The surface this antibody Fv covers lies on a bacterial polymerase beta nucleotidyltransferase domain-containing protein. It runs from a polar loop, across several strands, to a helix bearing leucines and lysines. All structures and binding effects described here are computed predictions; none is measured.

Target: MKFEIKENLKNLRLETIEDLKRFLKEFFKNEQVNIYLFGSRAREDNTPFSDVDIGFLADHDISDKLVLLREVLEESNFPYKVDLVDLSSNGELLKIALKEGKRWL

Starting design: VH: EVQLVQSGAEVKKPGSSVKVSCKASGGIFSNYAYSWVRQAPGQGLEWMGAIYPILDTTNYAQKFQGRVTITADESTSTAYMELSSLRSEDTAVYYCARDLSGPGNLPYWGQGTLVTVSS VL: NFMLTQPHSVSESPGKTVTISCTRSSGSIGDDRVQWYQQRPGSAPTTVIYEDDLRPSGVPDRFSGSIDSSSNSASLTISGLKTEDEADYYCQSEDESLGVLIFGGGTKLTVL

A model of the two together, with the target as the first chain:
């Protein structure tokens, strides 16, 4: 599964934030996880150069999958810096995501 | 791994109150939302309200506003639903359910608690 | 709030396909995510579809969900129908503006 996911991702073009959204929906399609865009882009007070803050809330351990995801995004040509946060272990960021985030999945 | 275990069945008189408990396991209790759903005999599912402990908020269905109180105790990982001024039509199975603090996806349900209201 | 309307009952033979509809009374069905629950007698409900068309782990792929904007409805489709699929089925959505959950009236599926 992890190896197959990496191979599928090599053929995917990640150019826009909407591309990232579609990719994450596919990456997590067989797992119950909530995915939130939060931070300045969710508030719509970002600049074109702002990071993309993505939060994940699950009822199971996704730490290995997030490590894989970070590796894939670092090896990609995706033009934005993406901050990936496990919200299950960060209650303050979970509050922010729930109050002002945009739910992607 | 995730479990919601509810308190036992109750028989109540009209005009009294009932408080049903829901002890949760799996994950950090306050990260999730806890809904209460009831089902009268031979009838469908009816959402009563939910508590969002990390936001310190509750939402109630309009039908139950003023009669239902939903609370949570993080130290015991337990959600509660109290329904007051009971009537015979409040006879139902009361379920607690947990979501991922998202828009109403209820993947986990308790076993249900039968509350019978009779004179 | 809006209402979700389901047929009271549907029936079909083993091996066939059944579709259960869930029609939204106001606003667009596409505005809020739709879940589907299965409930067998004496048991708590269990999720068979969430987020319109996603299956939880352990739910067979013969269960599928869809949205039809033109009829303002959601559908649960069960192919290769089995006798153990005989149950009550509920659609559910959230009225996000009010933060309340809305359930359909439920559909009894009989497998003949």
């Amino acid at each position: 599964m992890k190896f197959e996911i990496k191979e599928n991702l090599k053929n995917l073009r990640l150019e826009t934030i909407e591309d990232l959204k579609r990719f994450l929906k596919e990456f997590f399609k067989n797992e119950q996880v909530n995915i939130y865009l939060f931070g300045s882009r969710a508030r719509e007070d970002n600049t074109p150069f702002s990071d993309v803050d993505i939060g994940f809330l699950a009822d199971h351990d996704i730490s290995d999958k997030l490590v894989l995801l970070r590796e894939v995004l670092e090896e990609s040509n995706f033009p934005y810096k993406v901050d990936l946060v496990d919200l299950s272990s960060n209650g303050e960021l979970l509050k922010i995501a729930l109050k002002e985030g945009k739910r992607w999945l | 791994e995730v479990q919601l275990v509810q308190s036992g069945a109750e028989v109540k008189k009209p005009g009294s109150s009932v408080k049903v408990s829901c002890k949760a396991s799996g994950g950090i209790f306050s990260n999730y939302a806890y809904s209460w759903v009831r089902q009268a005999p031979g009838q469908g599912l009816e959402w009563m309200g939910a508590i969002y402990p990390i936001l310190d908020t509750t939402n109630y269905a309009q039908k139950f506003q003023g009669r239902v109180t939903i609370t949570a105790d993080e130290s015991t990982s337990t959600a509660y639903m109290e329904l007051s001024s009971l009537r015979s039509e409040d006879t139902a199975v009361y379920y607690c359910a947990r979501d991922l603090s998202g828009p109403g996806n209820l993947p986990y349900w308790g076993q249900g608690t039968l509350v019978t209201v009779s004179s | 709030n809006f209402m979700l309307t389901q047929p009271h009952s549907v029936s079909e033979s083993p091996g066939k396909t059944v579709t259960i509809s869930c029609t939204r009374s106001s606003g667009s069905i596409g505005d809020d995510r739709v879940q589907w629950y299965q409930q067998r007698p004496g048991s708590a409900p269990t999720t068979v579809i969430y987020e319109d068309d996603l299956r939880p782990s352990g739910v067979p792929d013969r269960f599928s969900g869809s949205i039809d904007s033109s009829s303002n409805s959601a559908s649960l489709t069960i192919s290769g129908l089995k006798t153990e699929d005989e149950a009550d089925y509920y659609c559910q959505s959230e009225d996000e503006s009010l933060g309340v959950l809305i359930f359909g009236g439920g559909t009894k599926l009989t497998v003949l």

Numbering is sequential along each chain, not by an antibody scheme. Binder residues are labelled heavy-chain or light-chain; all others are the target's.

Q: Does heavy-chain G102→S / light-chain L54→F help or hurt?

A: It is predicted to help, and both mutations enter the working design. The serine gives CDR-H3 a hydrogen bond to target R103, which glycine only grazes. In CDR-L2, phenylalanine rests against K29 and L105, which leucine scarcely reaches. Either could supply the gain.

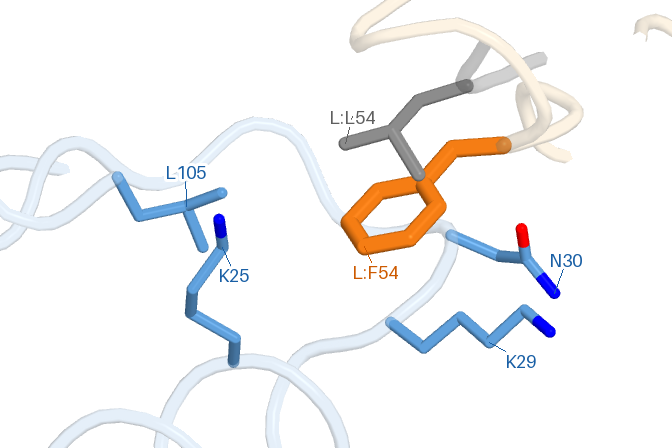
Light-chain L54→F, with the old side chain gray, the new one orange, and target K25, K29, N30 and L105 blue. In every panel, a dashed line is a polar contact in that particular model; only those that persist from model to model count as bonds in the text.

Q: Would you estimate that heavy-chain L100→N / light-chain R33→W improves, impairs or maintains binding?

A: It likely impairs binding greatly, so the working design stands. The CDR-H3 leucine fits against target Q32, V33, N34, A58 and D59; polar asparagine offers just a hydrogen bond to Q32. In CDR-L1, tryptophan removes a positive charge near R103 and covers R103, W104 and L105, apparently without compensating.

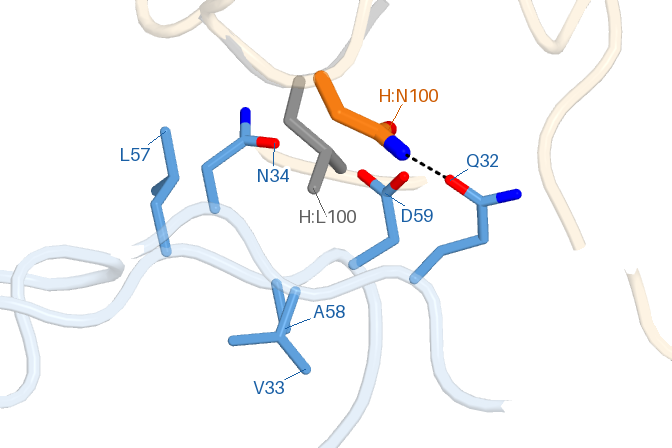
Heavy-chain L100→N among target Q32, V33, N34, A58 and D59.

Q: Does heavy-chain P107→F / light-chain L101→V improve binding, or is it a liability?

A: It improves predicted binding, and both mutations stay. Like the proline, the CDR-H3 phenylalanine leans on target Q32, perhaps offering its amide a broader face. The CDR-L3 position makes no lasting contact before or after. Elsewhere, light-chain Y50 gains a hydrogen bond to the target's N30 backbone.

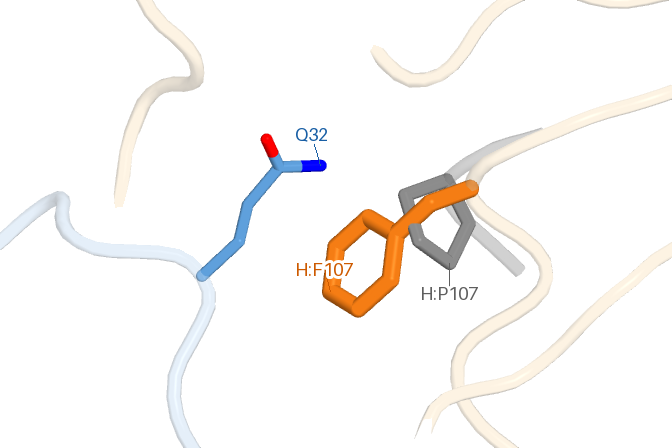
Heavy-chain P107→F beside target Q32.

Q: Is there any binding benefit from heavy-chain I28→V / light-chain R33→G / light-chain Y50→N?

A: None; it is a large predicted liability and is dropped. The framework tyrosine hydrogen-bonds to the backbone of target N30, E31 and Q32, which the shorter asparagine seems unable to reach. Glycine gives up arginine's backbone bonds to R103 and W104. The CDR-H1 position only brushes S88 either way.

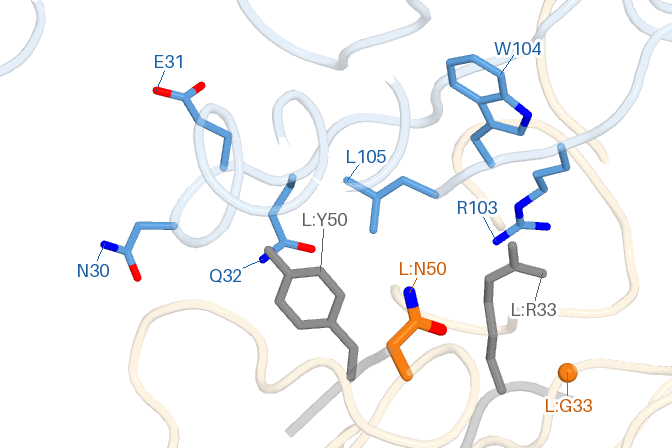
Light-chain Y50→N / R33→G with target N30, E31, Q32, R103 and W104.

Q: The heavy-chain Y52→L / light-chain P56→Q variant and the working design bind about equally. True or false?

A: False; the variant is predicted to bind better and becomes the working design. Glutamine's amide hydrogen-bonds from CDR-L2 to target Q32, and the CDR-H2 leucine just reaches L98; neither old residue has a steady contact. Nearby, heavy-chain I54 gains packing against target K95.

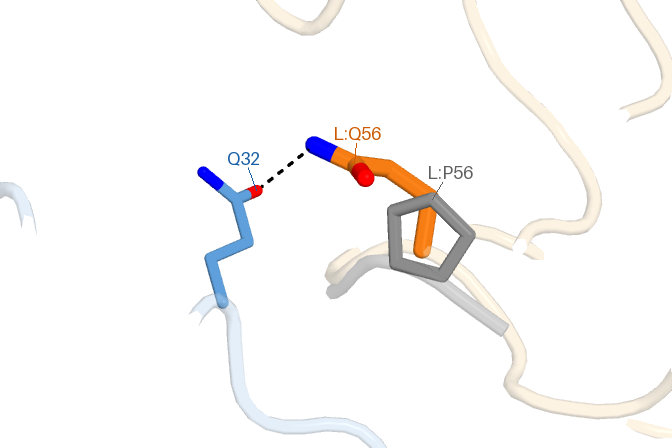
Light-chain P56→Q beside target Q32.

Q: Does light-chain F54→E / R55→D help or hurt?

A: It hurts predicted binding and is set aside. Glutamate loses the ring's contacts with target K29, N30 and L105. The arginine's backbone bond to N30 also goes, leaving aspartate grazing E4. Packing seems to serve CDR-L2 better than negative charge, despite the nearby lysine.

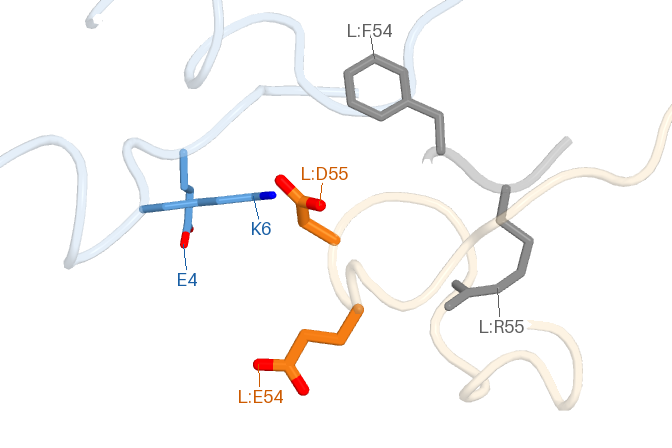
Light-chain F54→E / R55→D near target E4 and K6, with the old binder overlaid on the new pose.

Q: Should heavy-chain L100→S / light-chain R33→Y improve, impair or maintain binding?

A: A large impairment is predicted, and neither mutation stays. Small serine gives up leucine's packing against target V33, N34, A58 and D59, while tyrosine loses arginine's contact with R103. Neighbouring CDR-H3 hydrogen bonds to N34, Y36 and R103 disappear too, suggesting that the leucine helps seat its loop.

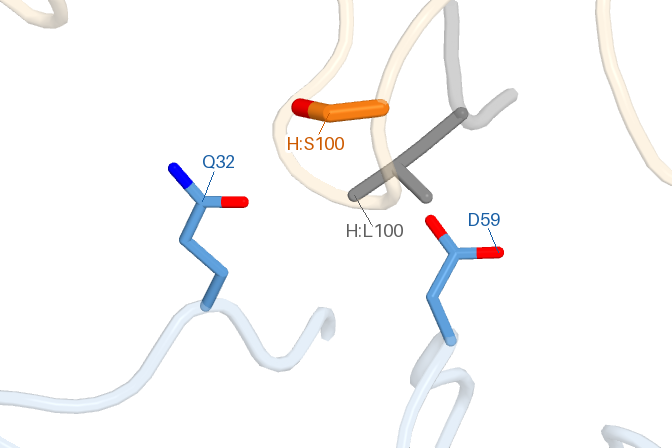
Heavy-chain L100→S near target Q32 and D59, with the old binder overlaid on the new pose.

Q: Is heavy-chain Y32→F / light-chain D53→E an improvement or a liability?

A: It is a severe computed liability and is discarded. Lacking tyrosine's hydroxyl, the CDR-H1 ring loses its hydrogen bond to the target's A58 backbone and rests on D59. Glutamate loses aspartate's faint contact with N30, and neighbouring CDR-L2 contacts with N30 and L105 go as well, so both mutations may contribute.

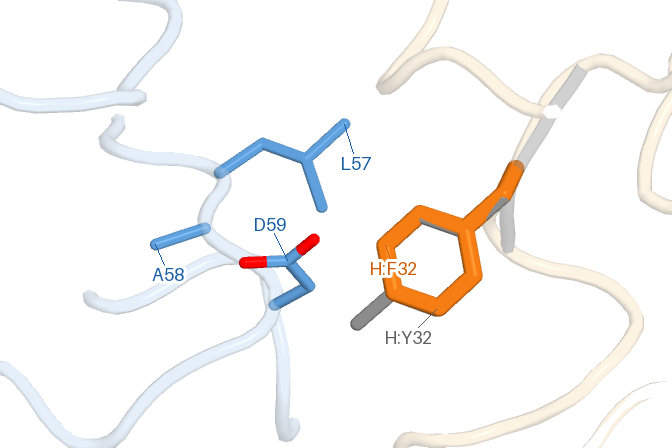
Heavy-chain Y32→F beside target L57, A58 and D59.

Q: Does any benefit come from heavy-chain I28→D / F107→R?

A: None; modelled binding is far worse, and the pair is dropped. Arginine keeps the packing against target Q32, hydrogen-bonds to it and forms a salt bridge with D59. But aspartate loses isoleucine's light touch on S88, and CDR-H1 loses its bonds to the S88 and A58 backbones, which may outweigh those gains.

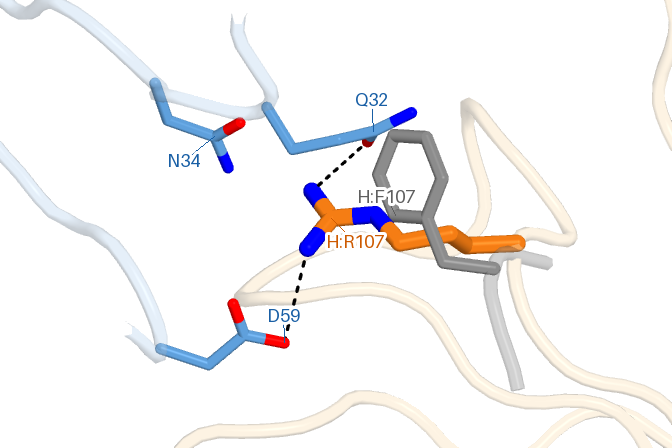
Heavy-chain F107→R with target Q32, N34 and D59.

Q: Heavy-chain N31→Y / light-chain F54→L / light-chain L98→R leaves binding about the same. True or false?

A: False; the variant is predicted to bind worse and is not kept. In CDR-H1, tyrosine trades asparagine's bond to the target's S88 backbone for one to G91, lying along S88, G91 and L94. Leucine retains only a trace of phenylalanine's packing, at L105, a plausible cost. The CDR-L3 position remains out of contact.

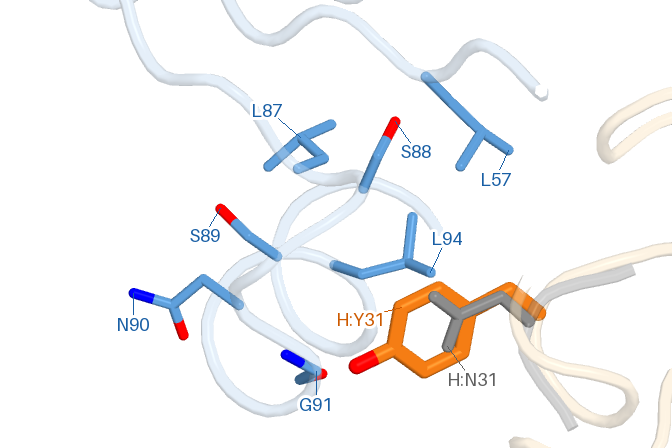
Heavy-chain N31→Y near target L57, S88, G91 and L94.

Q: Does heavy-chain S101→N / light-chain R33→E help or hurt?

A: It hurts greatly in the prediction, so the working design stands. Asparagine, like serine, hydrogen-bonds to target N34 and Y36 and adds packing against L57 and L98, though serine's backbone bond to N34 goes. Glutamate might seem suited to R103, yet makes no steady contact where arginine does. Hydrogen bonds to Q32 also vanish elsewhere.

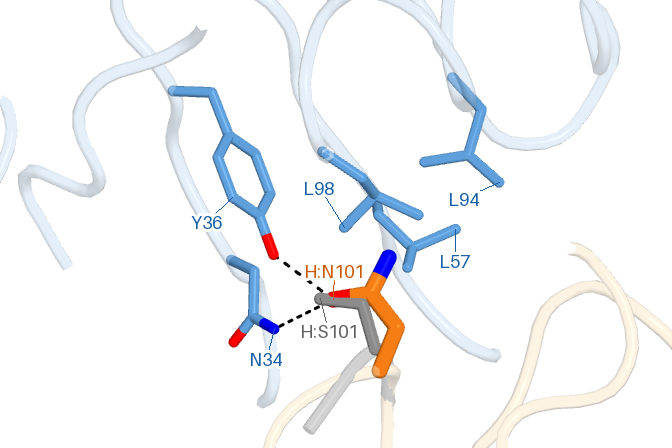
Heavy-chain S101→N among target N34, Y36, L57 and L98.

Q: What is your estimate for heavy-chain N31→L / light-chain F54→Q: improved, impaired or maintained binding?

A: Likely impaired, by a wide margin; neither mutation is retained. Leucine sits against target S88 and L94, but its side chain cannot replace asparagine's hydrogen bond to S88. Glutamine keeps the ring's contacts with K29 and N30 and bonds to the N30 backbone, but loses L105.

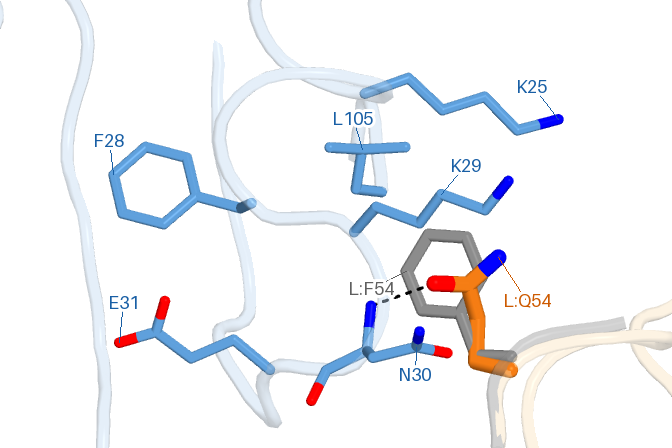
Light-chain F54→Q with target K25, F28, K29, N30 and L105.

Q: Does heavy-chain N31→L / I54→F improve binding, or is it a liability?

A: It is a large predicted liability and is left behind. In CDR-H2, phenylalanine extends isoleucine's coverage of target G91, L94 and K95 to L98. Leucine again forfeits the S88 bond, and heavy-chain Y32 loses its bond to target A58, as in the previous trial. Extra hydrophobic contact apparently cannot replace these anchors.

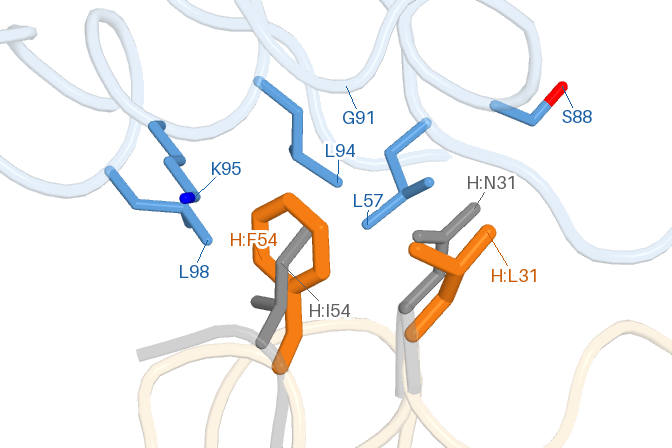
Heavy-chain I54→F / N31→L with target S88, G91, L94, K95 and L98.

Q: Any binding benefit from light-chain R33→S / E51→M?

A: None; predicted binding falls, and the pair is dropped. Serine loses arginine's packing against target R103. Methionine keeps the CDR-L2 contact with L105 but, being neutral, loses glutamate's salt bridge to R103. A looser hold on R103 is the likely cost.

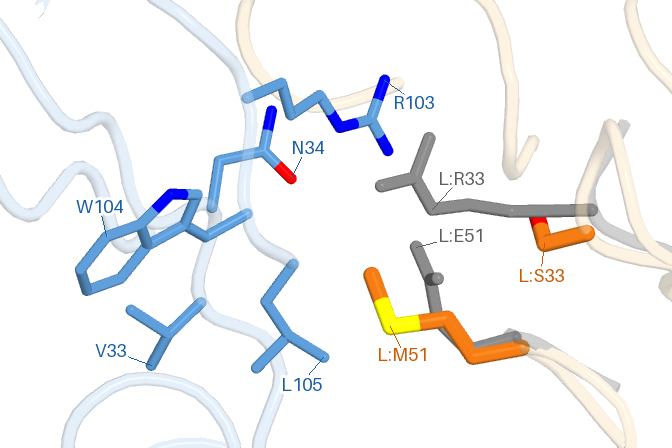
Light-chain E51→M / R33→S with target N34, R103, W104 and L105.

Q: Heavy-chain P103→I / heavy-chain N105→Y / light-chain Q56→L binds about as well as the working design. True or false?

A: False; it is predicted to bind better, and all three mutations carry forward. Where asparagine only skims target R103, the larger CDR-H3 tyrosine hydrogen-bonds to it and lies against both R103 and L105. Leucine swaps glutamine's bond to Q32 for packing. Isoleucine, like proline, makes no steady contact. The tyrosine is a plausible contributor, but this trial does not isolate it.

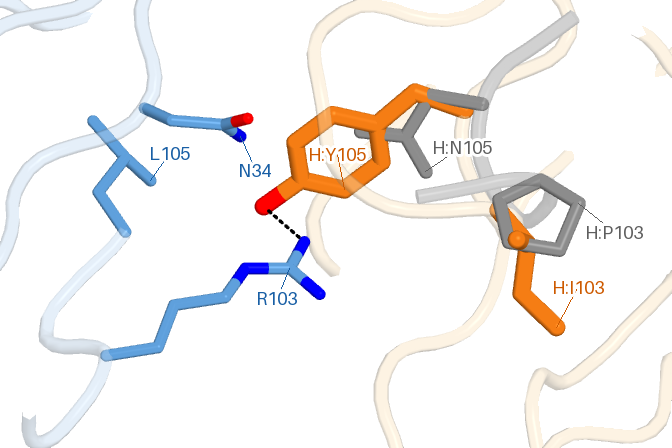
Heavy-chain N105→Y / P103→I near target N34, R103 and L105.

Q: Does heavy-chain L100→G / S102→I help or hurt?

A: It hurts computed binding severely, and neither mutation stays. Glycine has no side chain to replace leucine against target Q32, V33, N34, A58 and D59. Nonpolar isoleucine loses serine's hydrogen bonds to N34 and R103, merely brushing Y36 and L98.

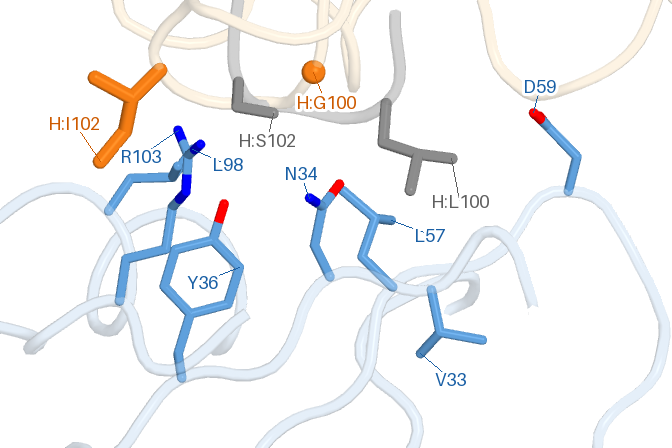
Heavy-chain L100→G / S102→I with target V33, N34, Y36, D59, L98 and R103.

The best design overall, predicted to bind far better than the start and with a confidently modelled interface, carries heavy-chain Y52→L / G102→S / P103→I / N105→Y / P107→F and light-chain L54→F / P56→L / L101→V.

Final design: VH: EVQLVQSGAEVKKPGSSVKVSCKASGGIFSNYAYSWVRQAPGQGLEWMGAILPILDTTNYAQKFQGRVTITADESTSTAYMELSSLRSEDTAVYYCARDLSSIGYLFYWGQGTLVTVSS VL: NFMLTQPHSVSESPGKTVTISCTRSSGSIGDDRVQWYQQRPGSAPTTVIYEDDFRLSGVPDRFSGSIDSSSNSASLTISGLKTEDEADYYCQSEDESLGVVIFGGGTKLTVL

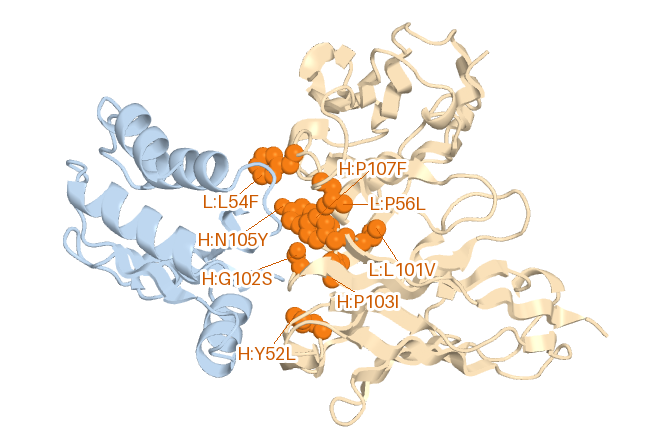
The final complex, with the target pale blue, the binder pale orange and side chains that differ from the start as orange spheres.

For this target, the predictions favor a CDR-H3 that combines packing with hydrogen bonds across the strands. That means leucine at heavy-chain 100, small polar serines at heavy-chain 101 and 102, and aromatic rings at heavy-chain 105 and 107, facing target R103 and Q32 respectively. On one flank, heavy-chain N31 and Y32 supply polar groups for the target's backbone, while hydrophobic heavy-chain I54 and L55 cover the helix. On the other, light-chain Y50 bonds to the polar loop, and the ring of light-chain F54 spans that loop and target L105.

The predictions disfavor shrinking heavy-chain L100 or making it polar, removing the groups that bond to the target's backbone, and giving up the light-chain F54 ring. Charge alone is a poor guide: every variant replacing light-chain R33 fares worse despite the like charge of target R103, and new salt bridges to target D59 appear only in losing trials. Because the mutations always come in combinations, each preference at a single position remains an inference.